The target was arsenate reductase, from bacteria.

Target sequence: MAKITIYHKPTCSTCREAIGLLKDSGESFTAINYYEQPFDKKRLKALLNKAGLSPKDVLRTKEDVYKELGLAKKTLTDDELIELMVKHPDLIQRPLVEKGDEAILARPAESIKKLL

Starting minibinder sequence: SRRERIRREVENLRELVFLLRRVDSVVDLIEEVEYVRRKASSREMKEFLDWVARKLKESEEMSKEERRRVIRELVVEVRRQLRRVERLQ

The predicted pose of the binder on its target:
Amino acid sequence: MAKITIYHKPTCSTCREAIGLLKDSGESFTAINYYEQPFDKKRLKALLNKAGLSPKDVLRTKEDVYKELGLAKKTLTDDELIELMVKHPDLIQRPLVEKGDEAILARPAESIKKLL
Amino acid sequence: SRRERIRREVENLRELVFLLRRVDSVVDLIEEVEYVRRKASSREMKEFLDWVARKLKESEEMSKEERRRVIRELVVEVRRQLRRVERLQ
């Protein structure tokens, strides 16, 4: 049985829209606030691989932490980026949604319909 | 209806005050203002929200202390708009 999981930030309107679409669909799902239930490196790496996304595809470069760490001046491997994203969840673009062997970044929120 | 639109604007402005006071990421705040702007029904409200977004974008280059001051001023202005719209109910 393929269960839908959405990884979100509660104050994010795109996340709220995506959750609304899941509720309207009638599909069973779990919502994880990844600020309260953080990713670890293994989980985030697996989720991004499932989605066919690199860490750069989901990196929020305008955040204060990106500037504070001087990331624009660094050449980082995918593994190094994932480690920083685990430590600093503000760097992670959301919502990330998975169902079985599929995953997506639901931005715009309507793209979640691909999993329904 | 006019009444339903006013109710939504009140709700959206209340949410914006809450977010401005609680959310630390200025990038998030800009996204939320732009979201509310897209849903706004009047030209006057769209222009006000465009102004709020511009002030937040200008603050991206400020120190955190200076940015907090800008955000406090924005809360005052959004509350002023909220009171104006509430009187239309």

Binding was never measured; every structure and outcome described here is a computed prediction.

## S25A

S25, in a binder loop, hydrogen-bonded to the target's E63. With S25A applied, binding was predicted to weaken sharply. The mutant could not be placed reliably on the target, so the serine hydroxyl may have helped hold this loop in register.

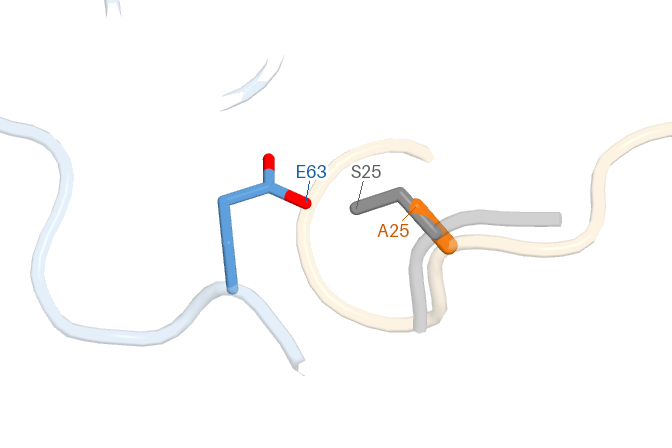
S25A near target E63, with the old side chain gray, the new one orange and the target residue blue. Dashes in these pictures mark polar contacts in a single prediction; some don't hold up in repeat predictions, and the text doesn't count them.

## R67T

R67, on binder helix 4, formed a salt bridge with target D64. R67T left predicted affinity far below that of the parent sequence. Threonine made no stable contact, and the interface rearranged: binder S25 lost target E63, for instance, while binder K39 paired with target E17. The new pairings apparently could not replace arginine's anchoring.

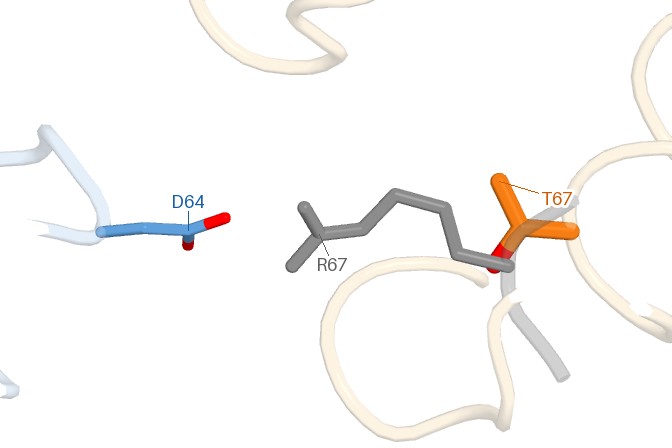
R67T beside target D64.

## E31Q and E60W

On binder helix 2, E31 paired with target R60 and R107; on helix 3, E60 made a backbone hydrogen bond to target K67. Against the parent sequence, the E31Q/E60W mutant ranked far lower for predicted binding. No dependable pose emerged, and either the lost charge or the bulky indole could have been responsible.

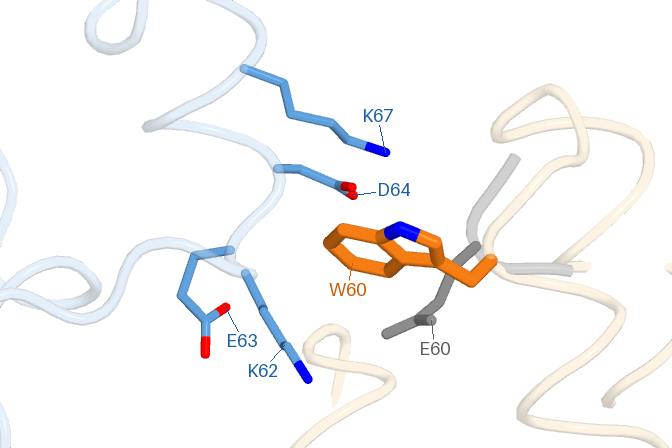
E60W with target K62, E63, D64 and K67.

## L19R and E32K

L19, on binder helix 1, rested against target T11, while E32, on helix 2, hydrogen-bonded to target S13 and paired with R16. Together, L19R and E32K gave a much looser predicted binder than the parent sequence. Its placement was uncertain. Lysine facing R16 would plausibly be repelled, though L19R may also have contributed.

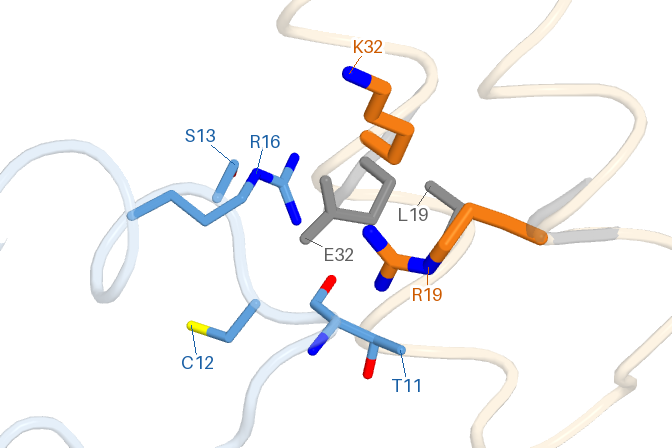
E32K and L19R, overlaid on the earlier pose, with target T11, C12, S13 and R16.

## Y35N

Y35, on binder helix 2, lay against target S13 and E17. The Y35N mutant was expected to bind less avidly than the parent sequence. Asparagine hydrogen-bonded to S13 but gave up the packing; binder E15 gained a salt bridge to target R16, and binder E31 lost its own to target R60. A small amide seemed a poor substitute for the ring's broad surface.

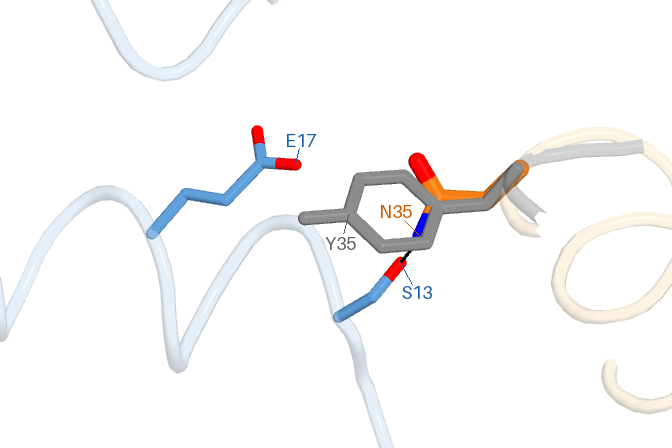
Y35N with target S13 and E17.

## Y35F and R72E

Y35F removed the hydroxyl from that same ring, and R72E reversed a charge on binder helix 4 that had no stable target contact. With both applied, binding was predicted to strengthen, and this became the parent sequence. F35 still covered target S13 and E17, and E72 remained unengaged. The contacts did not explain the gain or assign it to either mutation.

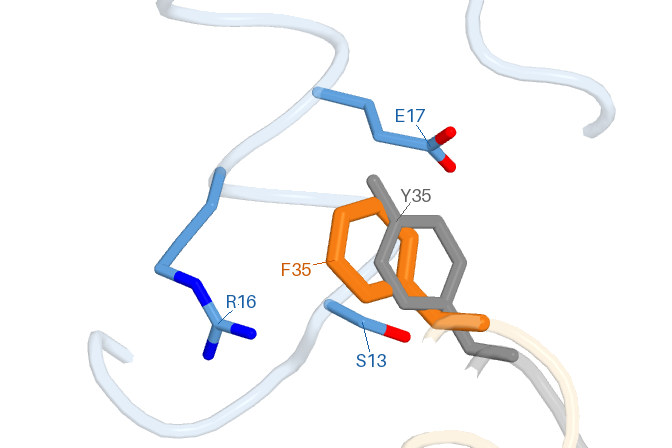
Y35F with target S13, R16 and E17.

## V27Y and R38K

On binder helix 2, V27 nestled against target K62 and E63, and R38 now paired with target E17. After V27Y and R38K, computed affinity fell far below that of the parent sequence. Tyrosine additionally reached target R60, but K38 lost the salt bridge and binder K64 slipped off target D64. Crowding by the ring, lysine's shorter reach, or both may have been the cause.

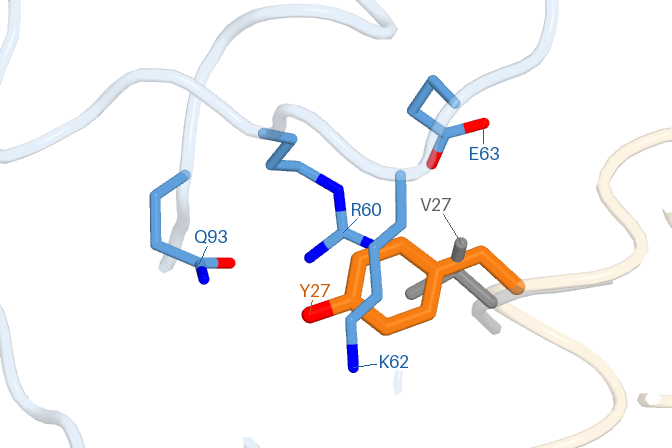
V27Y with target R60, K62, E63 and Q93.

## V23A and F35L

The binder's loop residue V23 touched target T11, and F35 covered target S13 and E17. The V23A/F35L mutant ranked below the parent sequence for predicted binding. Alanine kept T11, but leucine held only E17; binder D24 also approached both K9 and the like-charged D90 of the target. Reduced packing was a plausible cause, though the mutations were not tested separately.

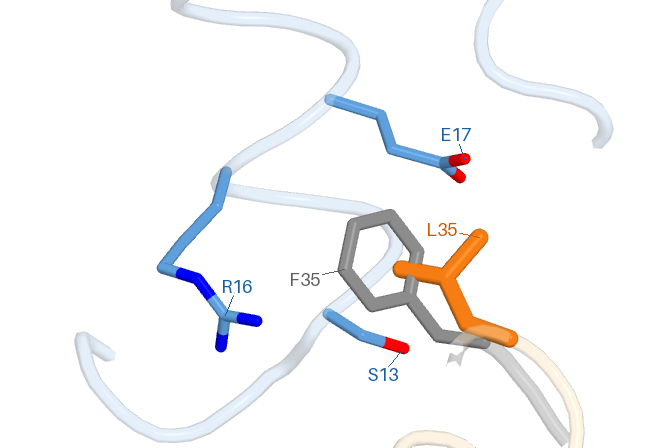
F35L with target S13, R16 and E17.

## V27N and E60D

Binder V27 sat against target K62 and E63, and binder E60 had its backbone hydrogen bond to target K67. Combining V27N with E60D produced a far looser predicted binder than the parent sequence. N27 kept K62 and hydrogen-bonded to E63, while D60 paired with K67 but lay near target D64. Charge repulsion or the cost of burying an amide may have outweighed the new bonds.

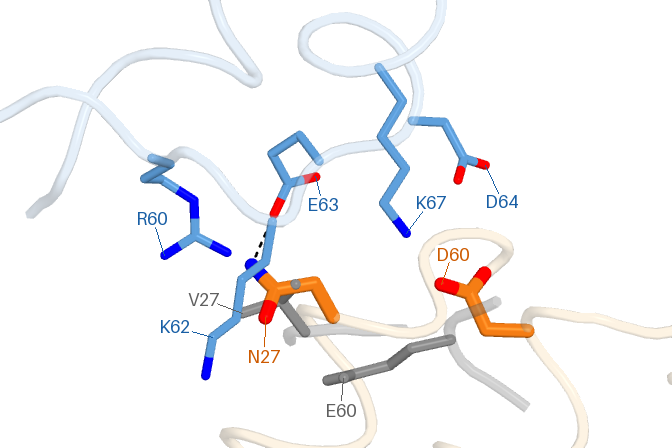
V27N and E60D with target R60, K62, E63, D64 and K67.

## E15M

E15, on binder helix 1, had no lasting contact with the target. The E15M mutant was expected to bind more avidly than the parent sequence, and it was carried forward. Methionine only grazed target R16. Its flexible, nonpolar chain may have suited the aliphatic part of that arginine, although so light a contact was thin evidence.

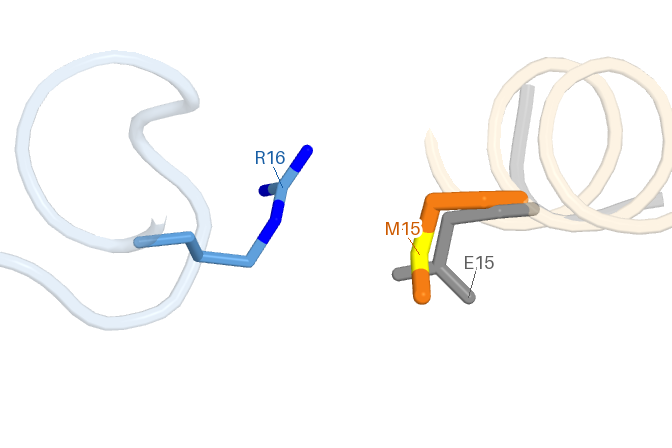
E15M beside target R16.

## D28P and E32S

D28, on binder helix 2, formed salt bridges with target K9, R60 and R94, despite lying near E63; binder E32 paired with target R16. With D28P and E32S applied, binding was predicted to weaken greatly. No reliable pose was found. Both carboxylates were gone, and proline may also have distorted the helix.

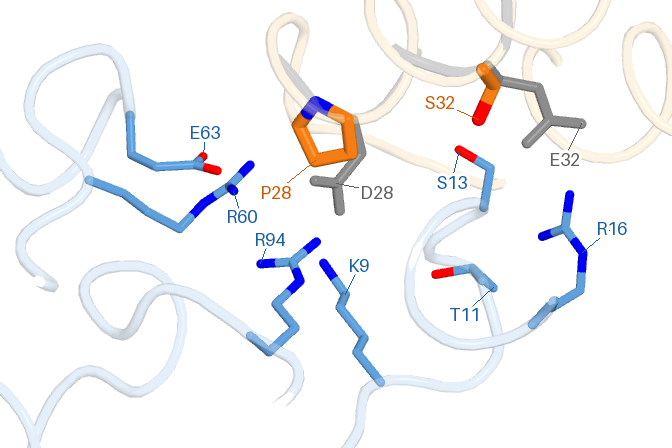
D28P and E32S, overlaid on the earlier pose, with target K9, T11, S13, R16, R60, E63 and R94.

## E32Q

E32Q alone neutralized the binder glutamate that paired with target R16. Predicted affinity dropped steeply from that of the parent sequence, and the complex could not be modelled with confidence. Because glutamine is nearly the same shape as glutamate, this pointed to the negative charge itself as what the position needed.

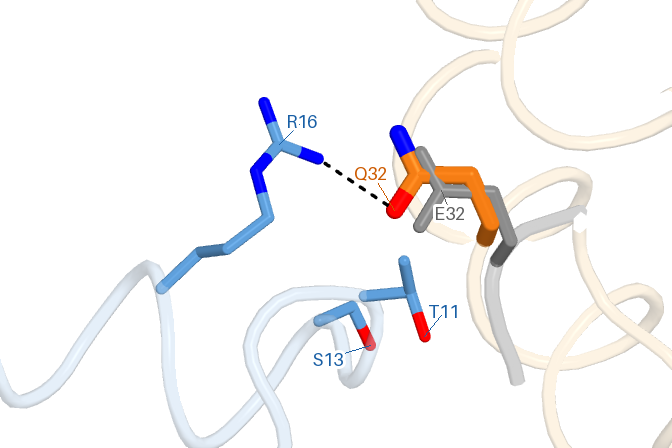
E32Q with target T11, S13 and R16.

## S25L and E31M

Binder S25 hydrogen-bonded to target E63, and binder E31 bridged target R60 and R107. Compared with the parent sequence, the S25L/E31M mutant ranked far lower for predicted binding. Its docking was unresolved. Neither hydrophobic replacement could supply the original polar interaction, which probably accounted for the loss.

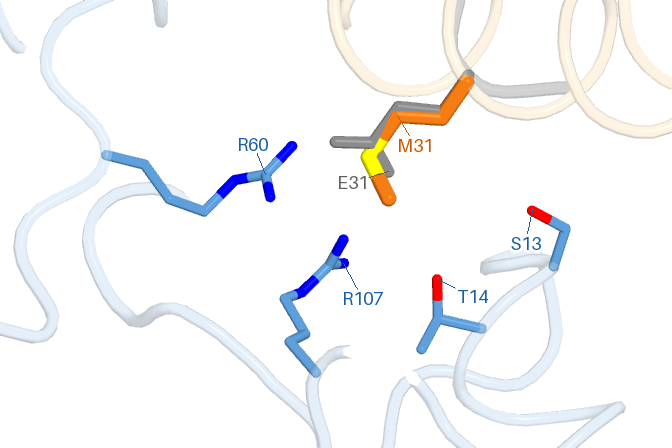
E31M, overlaid on the earlier pose, with target S13, T14, R60 and R107.

## E32R and K64P

Binder E32 paired with target R16, while K64, on binder helix 4, leaned on target D64 and paired with E68. E32R with K64P yielded a much looser predicted binder than the parent sequence, with no trustworthy pose. Arginine facing arginine was probably unfavorable, and proline could not have kept lysine's salt bridge.

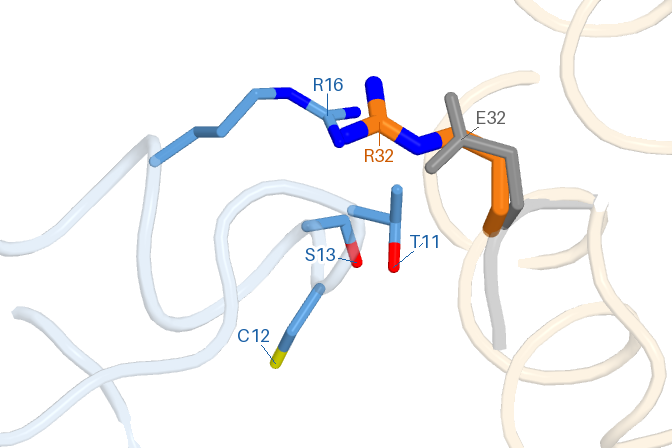
E32R, overlaid on the earlier pose, with target T11, C12, S13 and R16.

## L19V and V33A

Binder L19 rested on target T11, whereas V33, on binder helix 2, had no persistent target contact. The L19V/V33A mutant was expected to bind more avidly than the parent sequence, and both mutations were kept. V19 only brushed T11 and A33 stayed unengaged, but binder M15 now packed against target R16. The smaller side chains perhaps let helix 1 settle differently; neither could be credited alone.

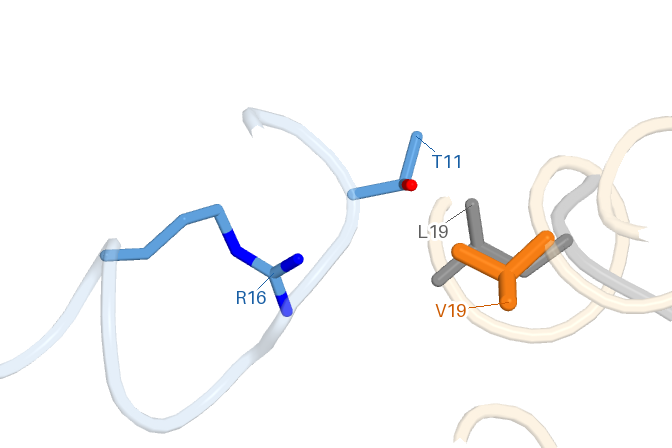
L19V with target T11 and R16.

## F18W and E60M

F18, on binder helix 1, skimmed target T11, and binder E60 by now only brushed target K62 and K67. With F18W and E60M applied, binding was predicted to stay about the same, so the parent sequence was retained. W18 packed against T11, M60 against K62, and binder E31 regained a salt bridge to target R60. Why these added contacts brought no clear benefit was not evident.

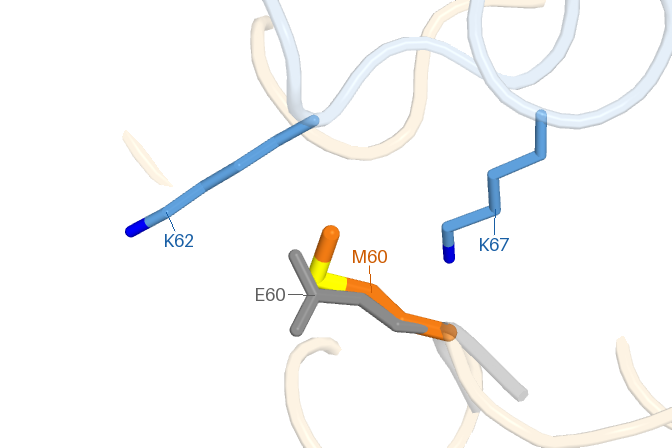
E60M with target K62 and K67.

## E32A and E60D

Binder E32 still paired with target R16, and binder E60 lightly touched target K62 and K67. E32A and E60D left computed affinity greatly diminished relative to the parent sequence. Alanine merely grazed target S13, while D60 again paired with K67 close to target D64. Given the E32Q result, losing the charge at 32 was a likely cause, possibly compounded by repulsion at 60.

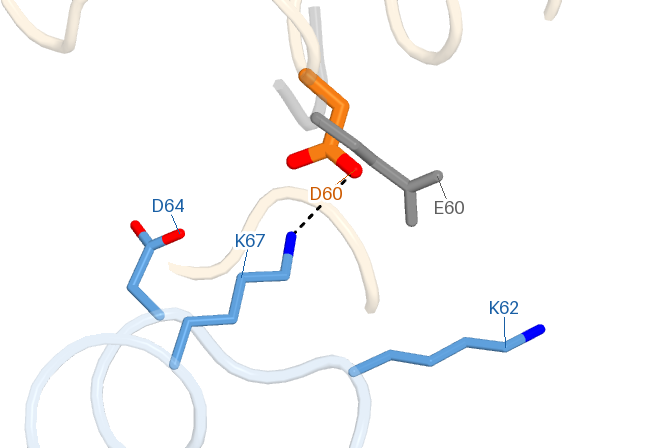
E60D with target K62, D64 and K67.

## F35V and K64Q

Binder F35 covered target S13 and E17, and binder K64 engaged target D64 and E68. Set against the parent sequence, the F35V/K64Q mutant ranked far lower for predicted binding. Valine held only S13, and glutamine scarcely reached E68. The smaller packing surface and the missing salt bridge could each have contributed.

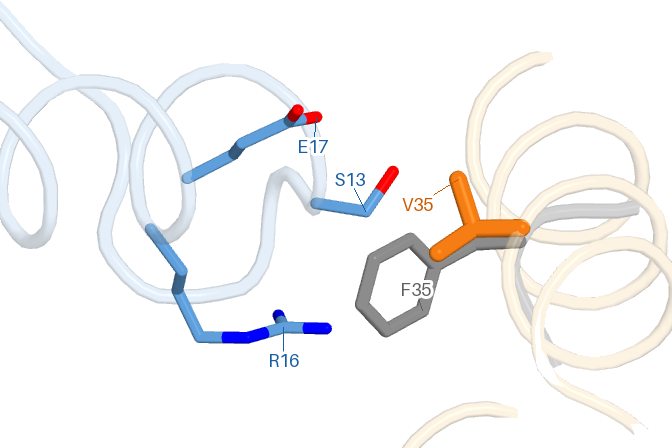
F35V with target S13, R16 and E17.

## The final design

The best design carried E15M, L19V, V33A, Y35F and R72E. It was predicted to bind far better than the starting sequence, with a confidently modelled interface.

Final sequence: SRRERIRREVENLRMLVFVLRRVDSVVDLIEEAEFVRRKASSREMKEFLDWVARKLKESEEMSKEERRRVIEELVVEVRRQLRRVERLQ

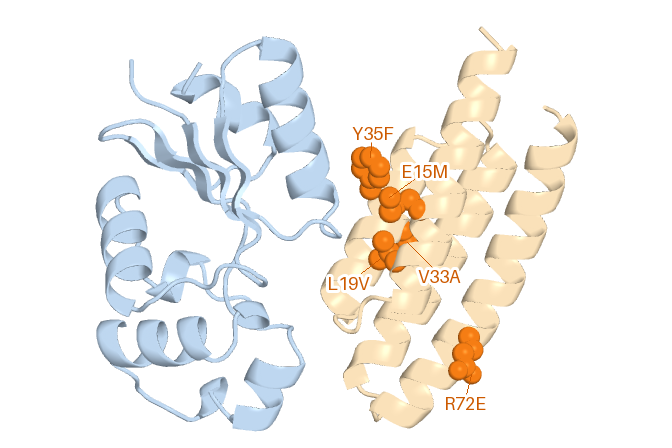
The final complex, with the target pale blue, the binder pale orange and side chains that differ from the start as orange spheres.

## What the target wants

The predictions favored an acidic face on binder helix 2 against the target's basic residues: D28 with K9, R60 and R94, E31 with R107, and E32 with R16. The evidence was cleanest for E32, where even glutamine was very costly; D28 and E31 were changed only alongside other positions. Around that core, basic binder residues met target acids, R38 with E17, K64 with E68 and R67 with D64, though only R67 was tested alone.

The preferred binders also kept serine at 25 for target E63, a compact valine at 27 against target K62 and E63, and an aromatic ring at 35 across target S13 and E17. Methionine was favored over glutamate at 15, near target R16, and binder V23 supplied packing against target T11.

The changes to avoid, by these predictions, were neutralizing or reversing the helix 2 interface acids, removing the S25 hydroxyl or the R67 charge, and replacing the ring at 35 with a smaller side chain. Mutants with a bulky or polar residue at 27, aspartate at 60 or proline at an interface position also fared badly, always with a second mutation present. Extra contacts did not by themselves mean tighter predicted binding, and every gain came from mutations outside the charged core.